The starting design is a 79-residue helical minibinder whose second and third helices lie against a hydrophobic patch on a polyketide cyclase from Paenibacillaceae.

Target: MATNEYYMPTEWRIKGDIWEVFEICSNFPDYQRWWPSVYLKIDSAGKDLETGGEVYAILSKSKLPYKLRWQSCKTGEQAPHSISLKGTGDLTGHGTWTFQQDGDYVNARFDWYVTADKPLLRYLSPIFKPLFRANHYWAMDRGKESLERELERRRKAGISDPG

Starting design: SEEEILAEFREALREVEEKYLKRKDLSPKKRRMAFLMEVFKLAVKYFEKADAAGFPENAFEAIYRIVKDIVDDFDRNNQ

Backbone model:
């Protein structure tokens, strides 16, 4: 695996309903609202030539002193169990959300296969790879906290659709 | 000058190295991660200084070599 290539799996255990978790994770443009610690700006950027799906231009924050500009596109989904996506730009690769209901909890897994193509990250990956990994997991930890808050917000507002 | 900016960078890195090698309240793994974070912040700062001073093309390589040397030294002394 090249020095600027990463595989970063994440597992979340979330008290809630799989359909609701799937809907929140599947709605990429809404990440800017519920996951603002990481997703600073998300805009529609046209259609993907291969899939015809909507492309989203993303400005994302790092715990480190840099931002990432990249695009994402959903490449497939099987509701409520999986969402596949690809990315291009400062981060290039693909990822998959998978979900399984386990009693009162959803086990959500995100597998991220990515090349860090931002020049600073690409050039310095040989030395800082553990730090860039840690930054990704920091971002995902913020995501778990944010998803839990969003689920609570929906419960209080009566928006939940557990079906 | 490039020489002055890089000399300043090396000195700043030595201070960070000395600081984190003394953090015996942290495990060696945690020391290394904290050290790497501060080193990366300095690398970004000094890359910006080098860019403003007009040596954009070789700044990454120079910063890389200086960082590699200090990280290798840290790793030799971290435990």
């Amino acid at each position: 695996m090249a020095t600027n290539e990463y595989y970063m799996p994440t597992e979340w255990r979330i008290k809630g309903d799989i359909w609701e978790v799937f809907e929140i994770c599947s709605n990429f443009p809404d990440y800017q609202r519920w996951w603002p610690s990481v997703y600073l700006k998300i805009d529609s950027a046209g259609k993907d030539l291969e899939t015809g799906g909507e492309v989203y231009a993303i400005l994302s924050k790092s715990k480190l002193p840099y931002k990432l500009r990249w695009q994402s596109c959903k490449t497939g989904e099987q509701a409520p169990h999986s969402i596949s996506l690809k990315g291009t730009g400062d981060l290039t690769g693909h990822g998959t959300w998978t979900f399984q209901q386990d009693g009162d909890y959803v086990n959500a897994r995100f597998d991220w296969y990515v090349t860090a193509d931002k020049p600073l990250l690409r050039y310095l990956s040989p030395i800082f790879k553990p730090l860039f990994r840690a930054n990704h997991y920091w971002a995902m930890d913020r995501g778990k906290e944010s998803l839990e808050r969003e689920l609570e917000r929906r419960r209080k507002a009566g928006i939940s659709d557990p079906g | 000058s490039e020489e002055e900016i890089l000399a300043e960078f090396r000195e700043a890195l030595r201070e960070v190295e000395e600081k984190y090698l003394k953090r015996k309240d942290l495990s060696p793994k945690k020391r290394r991660m904290a050290f790497l974070m501060e080193v990366f912040k300095l690398a970004v700062k000094y890359f910006e200084k080098a860019d403003a001073a007009g040596f954009p093309e070789n700044a990454f390589e120079a910063i890389y070599r200086i960082v590699k040397d200090i990280v290798d030294d840290f790793d030799r002394n971290n435990q």

The patch consists of a helical stretch of the target, from P119 to F132, together with its loop residues L64 and P65 and strand residue Y66. The binder's helix 2 contributes M33, L36, M37, V39, F40, K41 and V44, and helix 3 adds F60, Y64, V67 and V71. All structures and binding effects here are computed, not measured. Each variant is made from the running best, initially the starting design, and compared with it.

## Variant 1: K68->S/V71->T

Both swaps are in binder helix 3, where V71 rests against the target's I127 and K68 just grazes it. Predicted binding is weaker. S68 and T71 each make only marginal contact with I127. Threonine replaces one of valine's methyl groups with a hydroxyl, probably a poorer partner for isoleucine, though the lysine swap may also contribute.

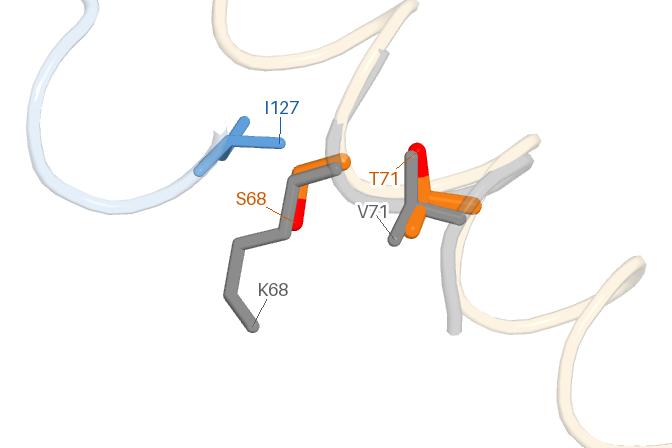
V71->T and K68->S beside the target's I127, with old side chains in gray, new ones in orange and target residues in blue. These views use one predicted model apiece and draw its polar contacts as dashes; the text counts only contacts that most of the models share.

## Variant 2: F40->Y/E61->I/K68->L

F40, on helix 2, sits among the target's L64, P65, Y66, L124, F128, L131 and F132. On helix 3, E61 brushes target Y123 and K68 brushes I127. Predicted binding is much weaker, and the variant has no reliable placement on the target. A hydroxyl in F40's nonpolar surroundings could be costly, but the three swaps cannot be separated.

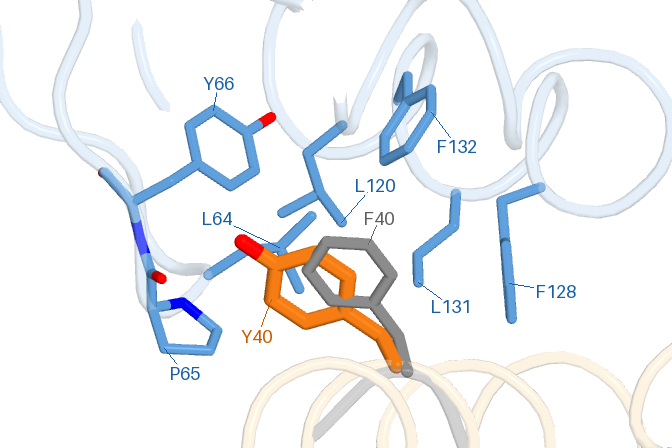
F40->Y, overlaid on the earlier pose, among target residues including L64, Y66, F128 and F132.

## Variant 3: Y64->E

The binder's Y64, in helix 3, lies against the target's P126 and I127. This swap alone weakens predicted binding. E64 touches target L124 instead, and binder F40 picks up L121. A charged carboxylate is likely a poor substitute for a broad ring over proline and isoleucine.

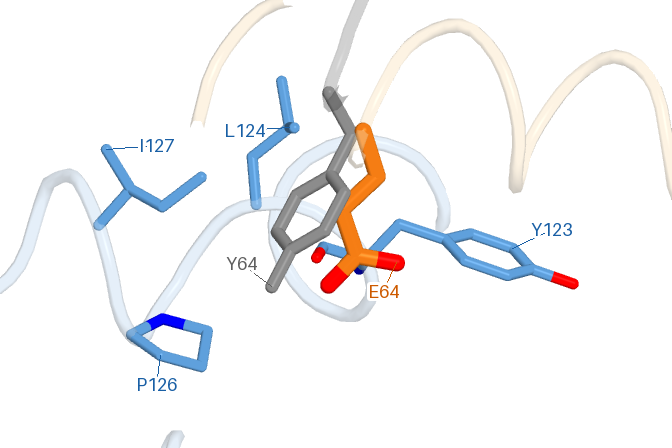
Y64->E with the target's Y123, L124, P126 and I127.

## Variant 4: L36->K/F40->H/Y64->A

Binder L36 leans on target F128, F40 occupies the nonpolar cluster beside it, and Y64 covers P126 and I127. The variant has weaker predicted binding. K36 still reaches F128, but H40 loses L124 and F128, and A64 touches only Y123. Binder F47 gains target Y123 and L124, and E57 gains Y123, while V71 leaves I127. Each swap reduces hydrophobic character or surface, so all three may share the cost.

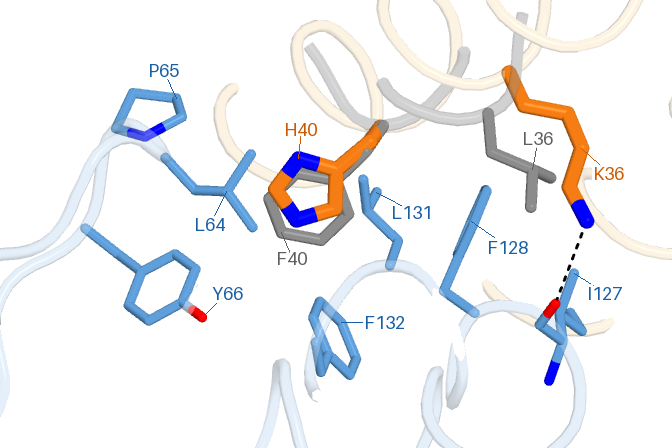
F40->H and L36->K near the target's L64, Y66, F128, L131 and F132.

## Variant 5: M33->L/F60->W/V67->L

In helix 2, M33 meets the target's P130 and L131. In helix 3, F60 meets P119, L120 and Y123, and V67 meets I127 and F128. Predicted binding comes out weaker. L33 makes no lasting contact, W60 trades P119 for L124, L67 only skims the target, and binder V71 loses I127. Although every replacement is hydrophobic, their combined shapes seem to fit less closely.

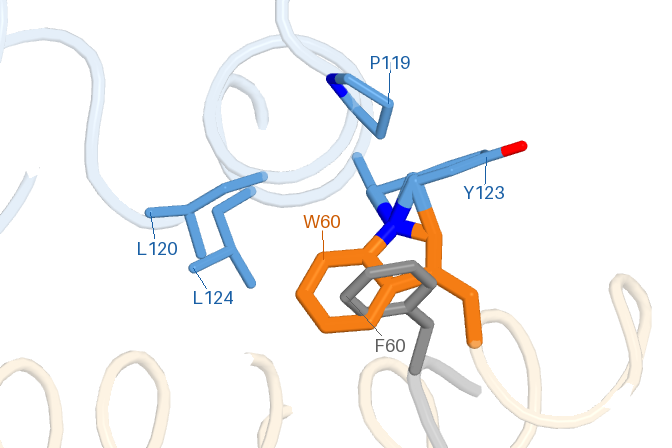
F60->W against the target's P119, L120, Y123 and L124.

## Variant 6: M33->S/F40->E

These helix 2 swaps replace the methionine against target P130 and L131 and the phenylalanine between the target's loop and helical stretch. Predicted binding is far weaker, with no dependable pose. Burying a charge at position 40 is a plausible cause, although serine also removes nonpolar surface.

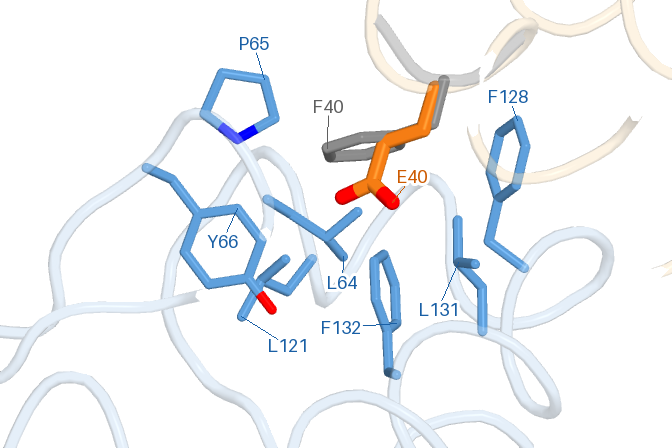
F40->E, overlaid on the earlier pose, near the target's L64, Y66, F128 and F132.

## Variant 7: M33->Y/V67->A

Binder M33 contacts the target's P130 and L131, while V67 contacts I127 and F128. Here predicted binding is weaker, and the binder's placement is uncertain. A rigid ring may fit poorly where methionine can bend, or alanine may be too short, but no trustworthy contacts are available to decide.

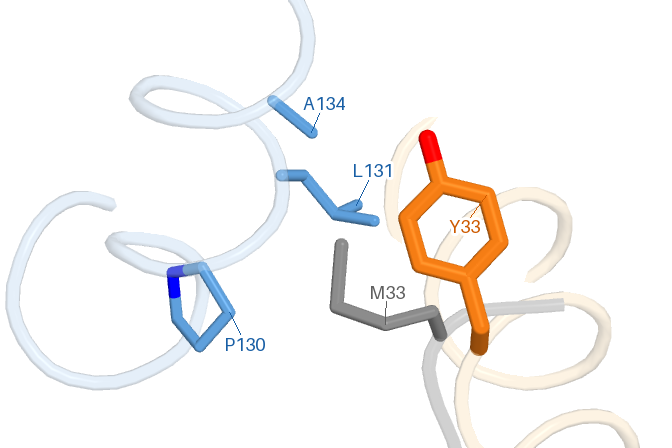
M33->Y beside the target's P130, L131 and A134.

## Variant 8: F40->M

This swap changes only the binder's F40, which spans the patch from target L64 to F132. Predicted binding is essentially unchanged. M40 keeps just F128 and F132, so the contacts alone do not explain the result. Staying nonpolar may matter more here than being aromatic.

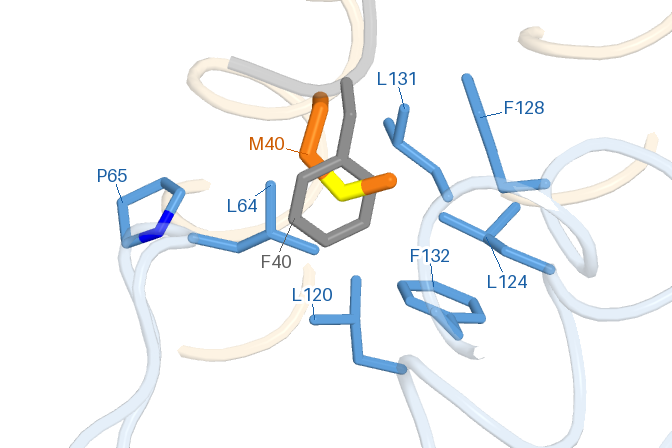
F40->M among target residues including L64, L124, F128 and F132.

## Variant 9: V39->A/E61->K

V39 in helix 2 rests on the target's F128, and E61 in helix 3 lightly touches Y123. Predicted binding is stronger, and this variant becomes the running best. A39 still meets F128, while K61 has no persistent target contact. The contacts offer no clear reason. Alanine's preference for helices or the charge reversal could help, but neither is tested alone.

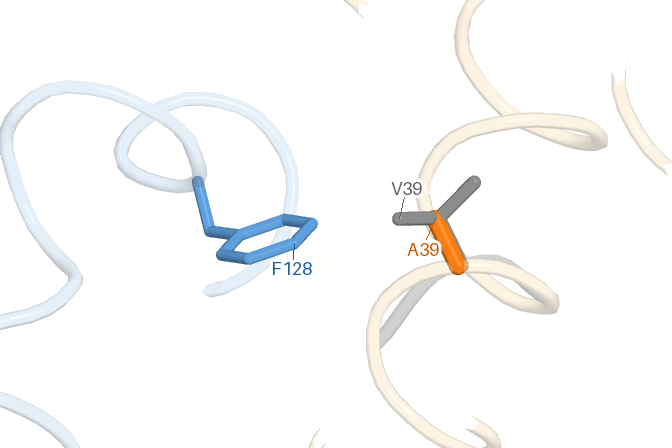
V39->A next to the target's F128.

## Variant 10: F40->Y/Y64->V

In the running best, binder F40 touches its original partners plus target L120, and Y64 touches L124 and I127. The pair makes predicted binding much weaker. The binder shifts, leaving Y40 with only F128 and F132 and moving V64 onto Y123 and L124. Binder A39 loses F128, and M33 and M37 change partners. Both variants with Y40 fare poorly, which casts suspicion on its hydroxyl, though losing the ring at 64 probably matters too.

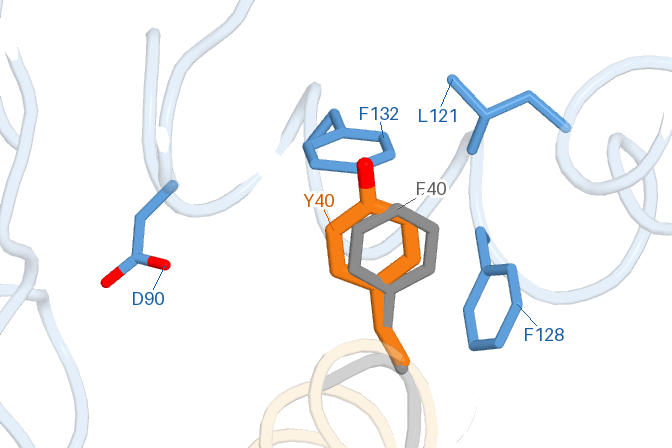
F40->Y, with the old binder overlaid on the new pose, near the target's D90, L121, F128 and F132.

## Variant 11: A43->S/V44->A/F60->Y

In helix 2, A43 has no regular contact and V44 meets the target's P65 and L120. F60 in helix 3 now touches only Y123. Together the swaps give stronger predicted binding and are carried forward.

S43 grazes target L120, L124 and F128, A44 keeps L120, and Y60 reaches P119 as well as Y123. The binder's unchanged F47 settles against L120, Y123 and L124, while M33 loses P130 and L131 and M37 loses L131. A smaller residue at 44 may let F47 approach, but no single swap can take the credit.

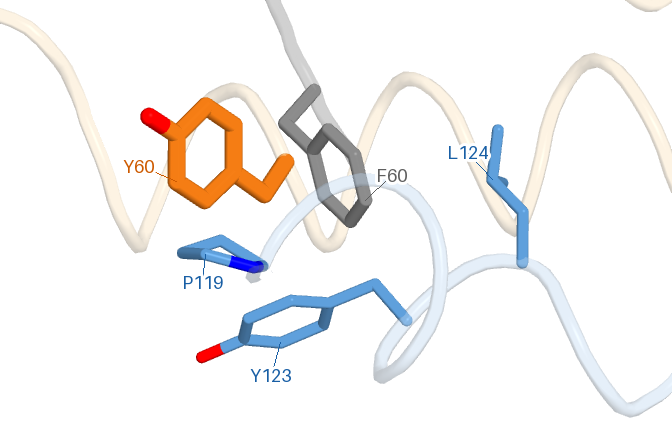
F60->Y with the target's P119, Y123 and L124.

## Variant 12: L36->M

L36 in binder helix 2 lies against the target's F128. With methionine there, predicted binding is stronger, making this the running best. M36 has the same partner, and binder A39 loses its own contact with F128. No new contact explains the gain, but a flexible, sulfur-containing chain may fit the aromatic ring better than branched leucine.

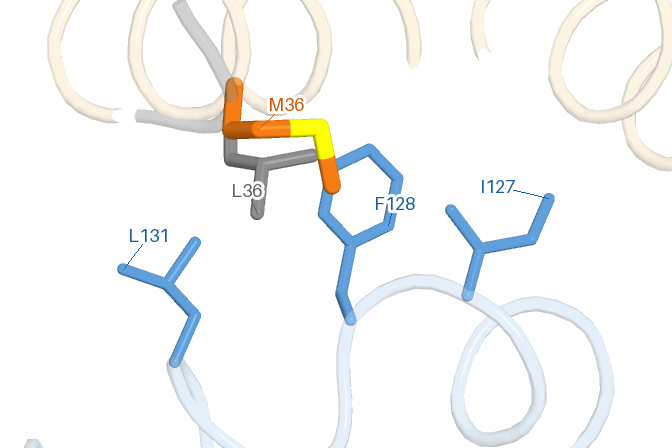
L36->M near the target's I127, F128 and L131.

## Variant 13: F40->I/V67->L

Binder F40 still bridges the target's loop and helical stretch, and V67 sits on I127 and F128. Predicted binding stays about the same, so the running best stands. I40 retains L64, F128 and F132, and L67 adds L124. Binder M33 and A39 regain L131 and F128, respectively. These gains may offset the lost ring, and the result again suggests that position 40 tolerates other nonpolar side chains.

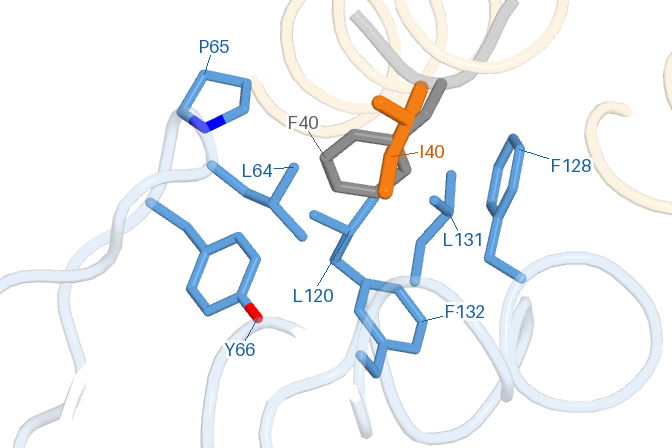
F40->I among target residues including L64, Y66, F128 and F132.

## Variant 14: S43->L/F47->L/Y64->H

On helix 2, S43 skims the target's L120, L124 and F128, and F47 covers P119, L120, Y123 and L124. On helix 3, Y64 covers L124, P126 and I127. Much weaker predicted binding follows. L43 engages serine's partners more fully, but L47 keeps only L120, H64 loses P126, and binder A44 loses L120. The loss of two large rings is a likely cause, and L43 might also prop the surfaces apart.

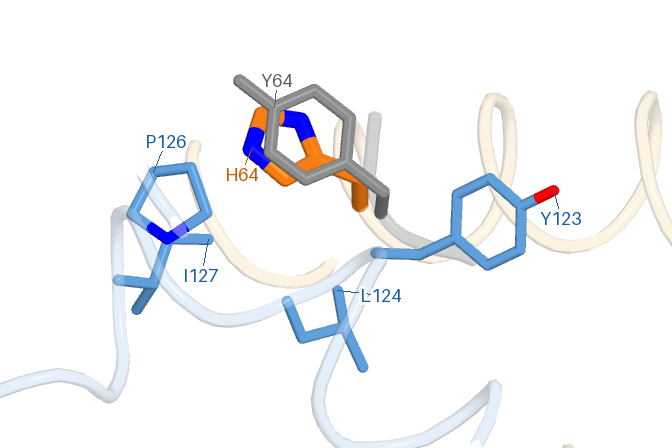
Y64->H with the target's Y123, L124, P126 and I127.

## Variant 15: A44->F

The binder's A44, in helix 2, touches target L120. Phenylalanine here weakens predicted binding. F44 adds P65 and Y66, but binder F47 and Y60 both lose P119. The bulky ring probably displaces these neighbors, giving up more than it gains.

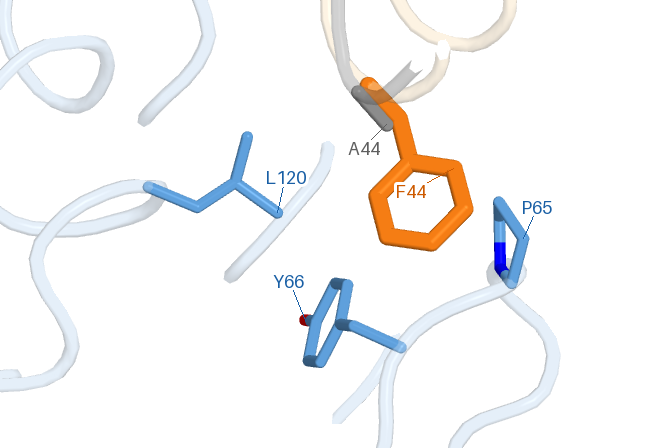
A44->F beside the target's P65, Y66 and L120.

## What the target wants

The overall best is variant 12, which carries L36->M/V39->A/A43->S/V44->A/F60->Y/E61->K. Its predicted binding is much stronger than that of the starting design, and its interface is modelled with confidence.

Final design: SEEEILAEFREALREVEEKYLKRKDLSPKKRRMAFMMEAFKLSAKYFEKADAAGFPENAYKAIYRIVKDIVDDFDRNNQ

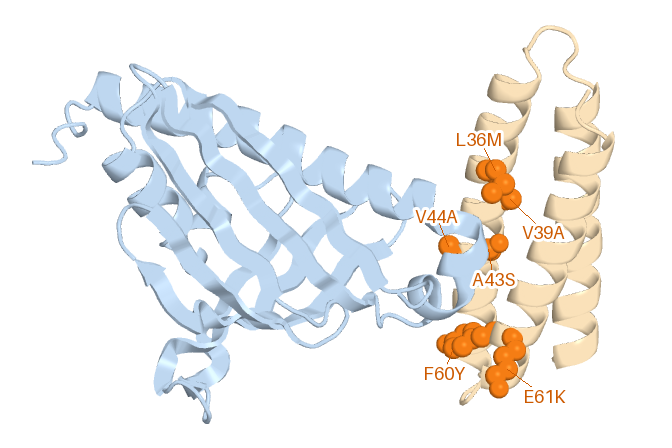
The whole final complex, with the target in pale blue, the binder in pale orange and side chains that differ from the start as orange spheres.

The predictions favor a closely fitted, mostly nonpolar face. Binder position 40 sits at its center, against the target's F128 and F132. Phenylalanine reaches most widely, but methionine does about as well, as does isoleucine alongside L67. At 36, methionine is preferred to leucine against target F128. Binder M37 and K41 cover the target's L64 and P65, and V67 covers I127 and F128.

Large rings appear to suit the target's helical stretch, with binder F47 and Y60 around P119 and Y123, and Y64 over L124, P126 and I127. Target Y123 also touches binder K61 and forms a hydrogen bond with E57. Position 44 does better small, and the support for A39, S43, Y60 and K61 comes only from combined swaps.

The predictions argue against bulk at 44 and against replacing Y64 with anything smaller or charged. They also disfavor polar or charged groups at 40, even a tyrosine hydroxyl, although these appear only alongside other swaps.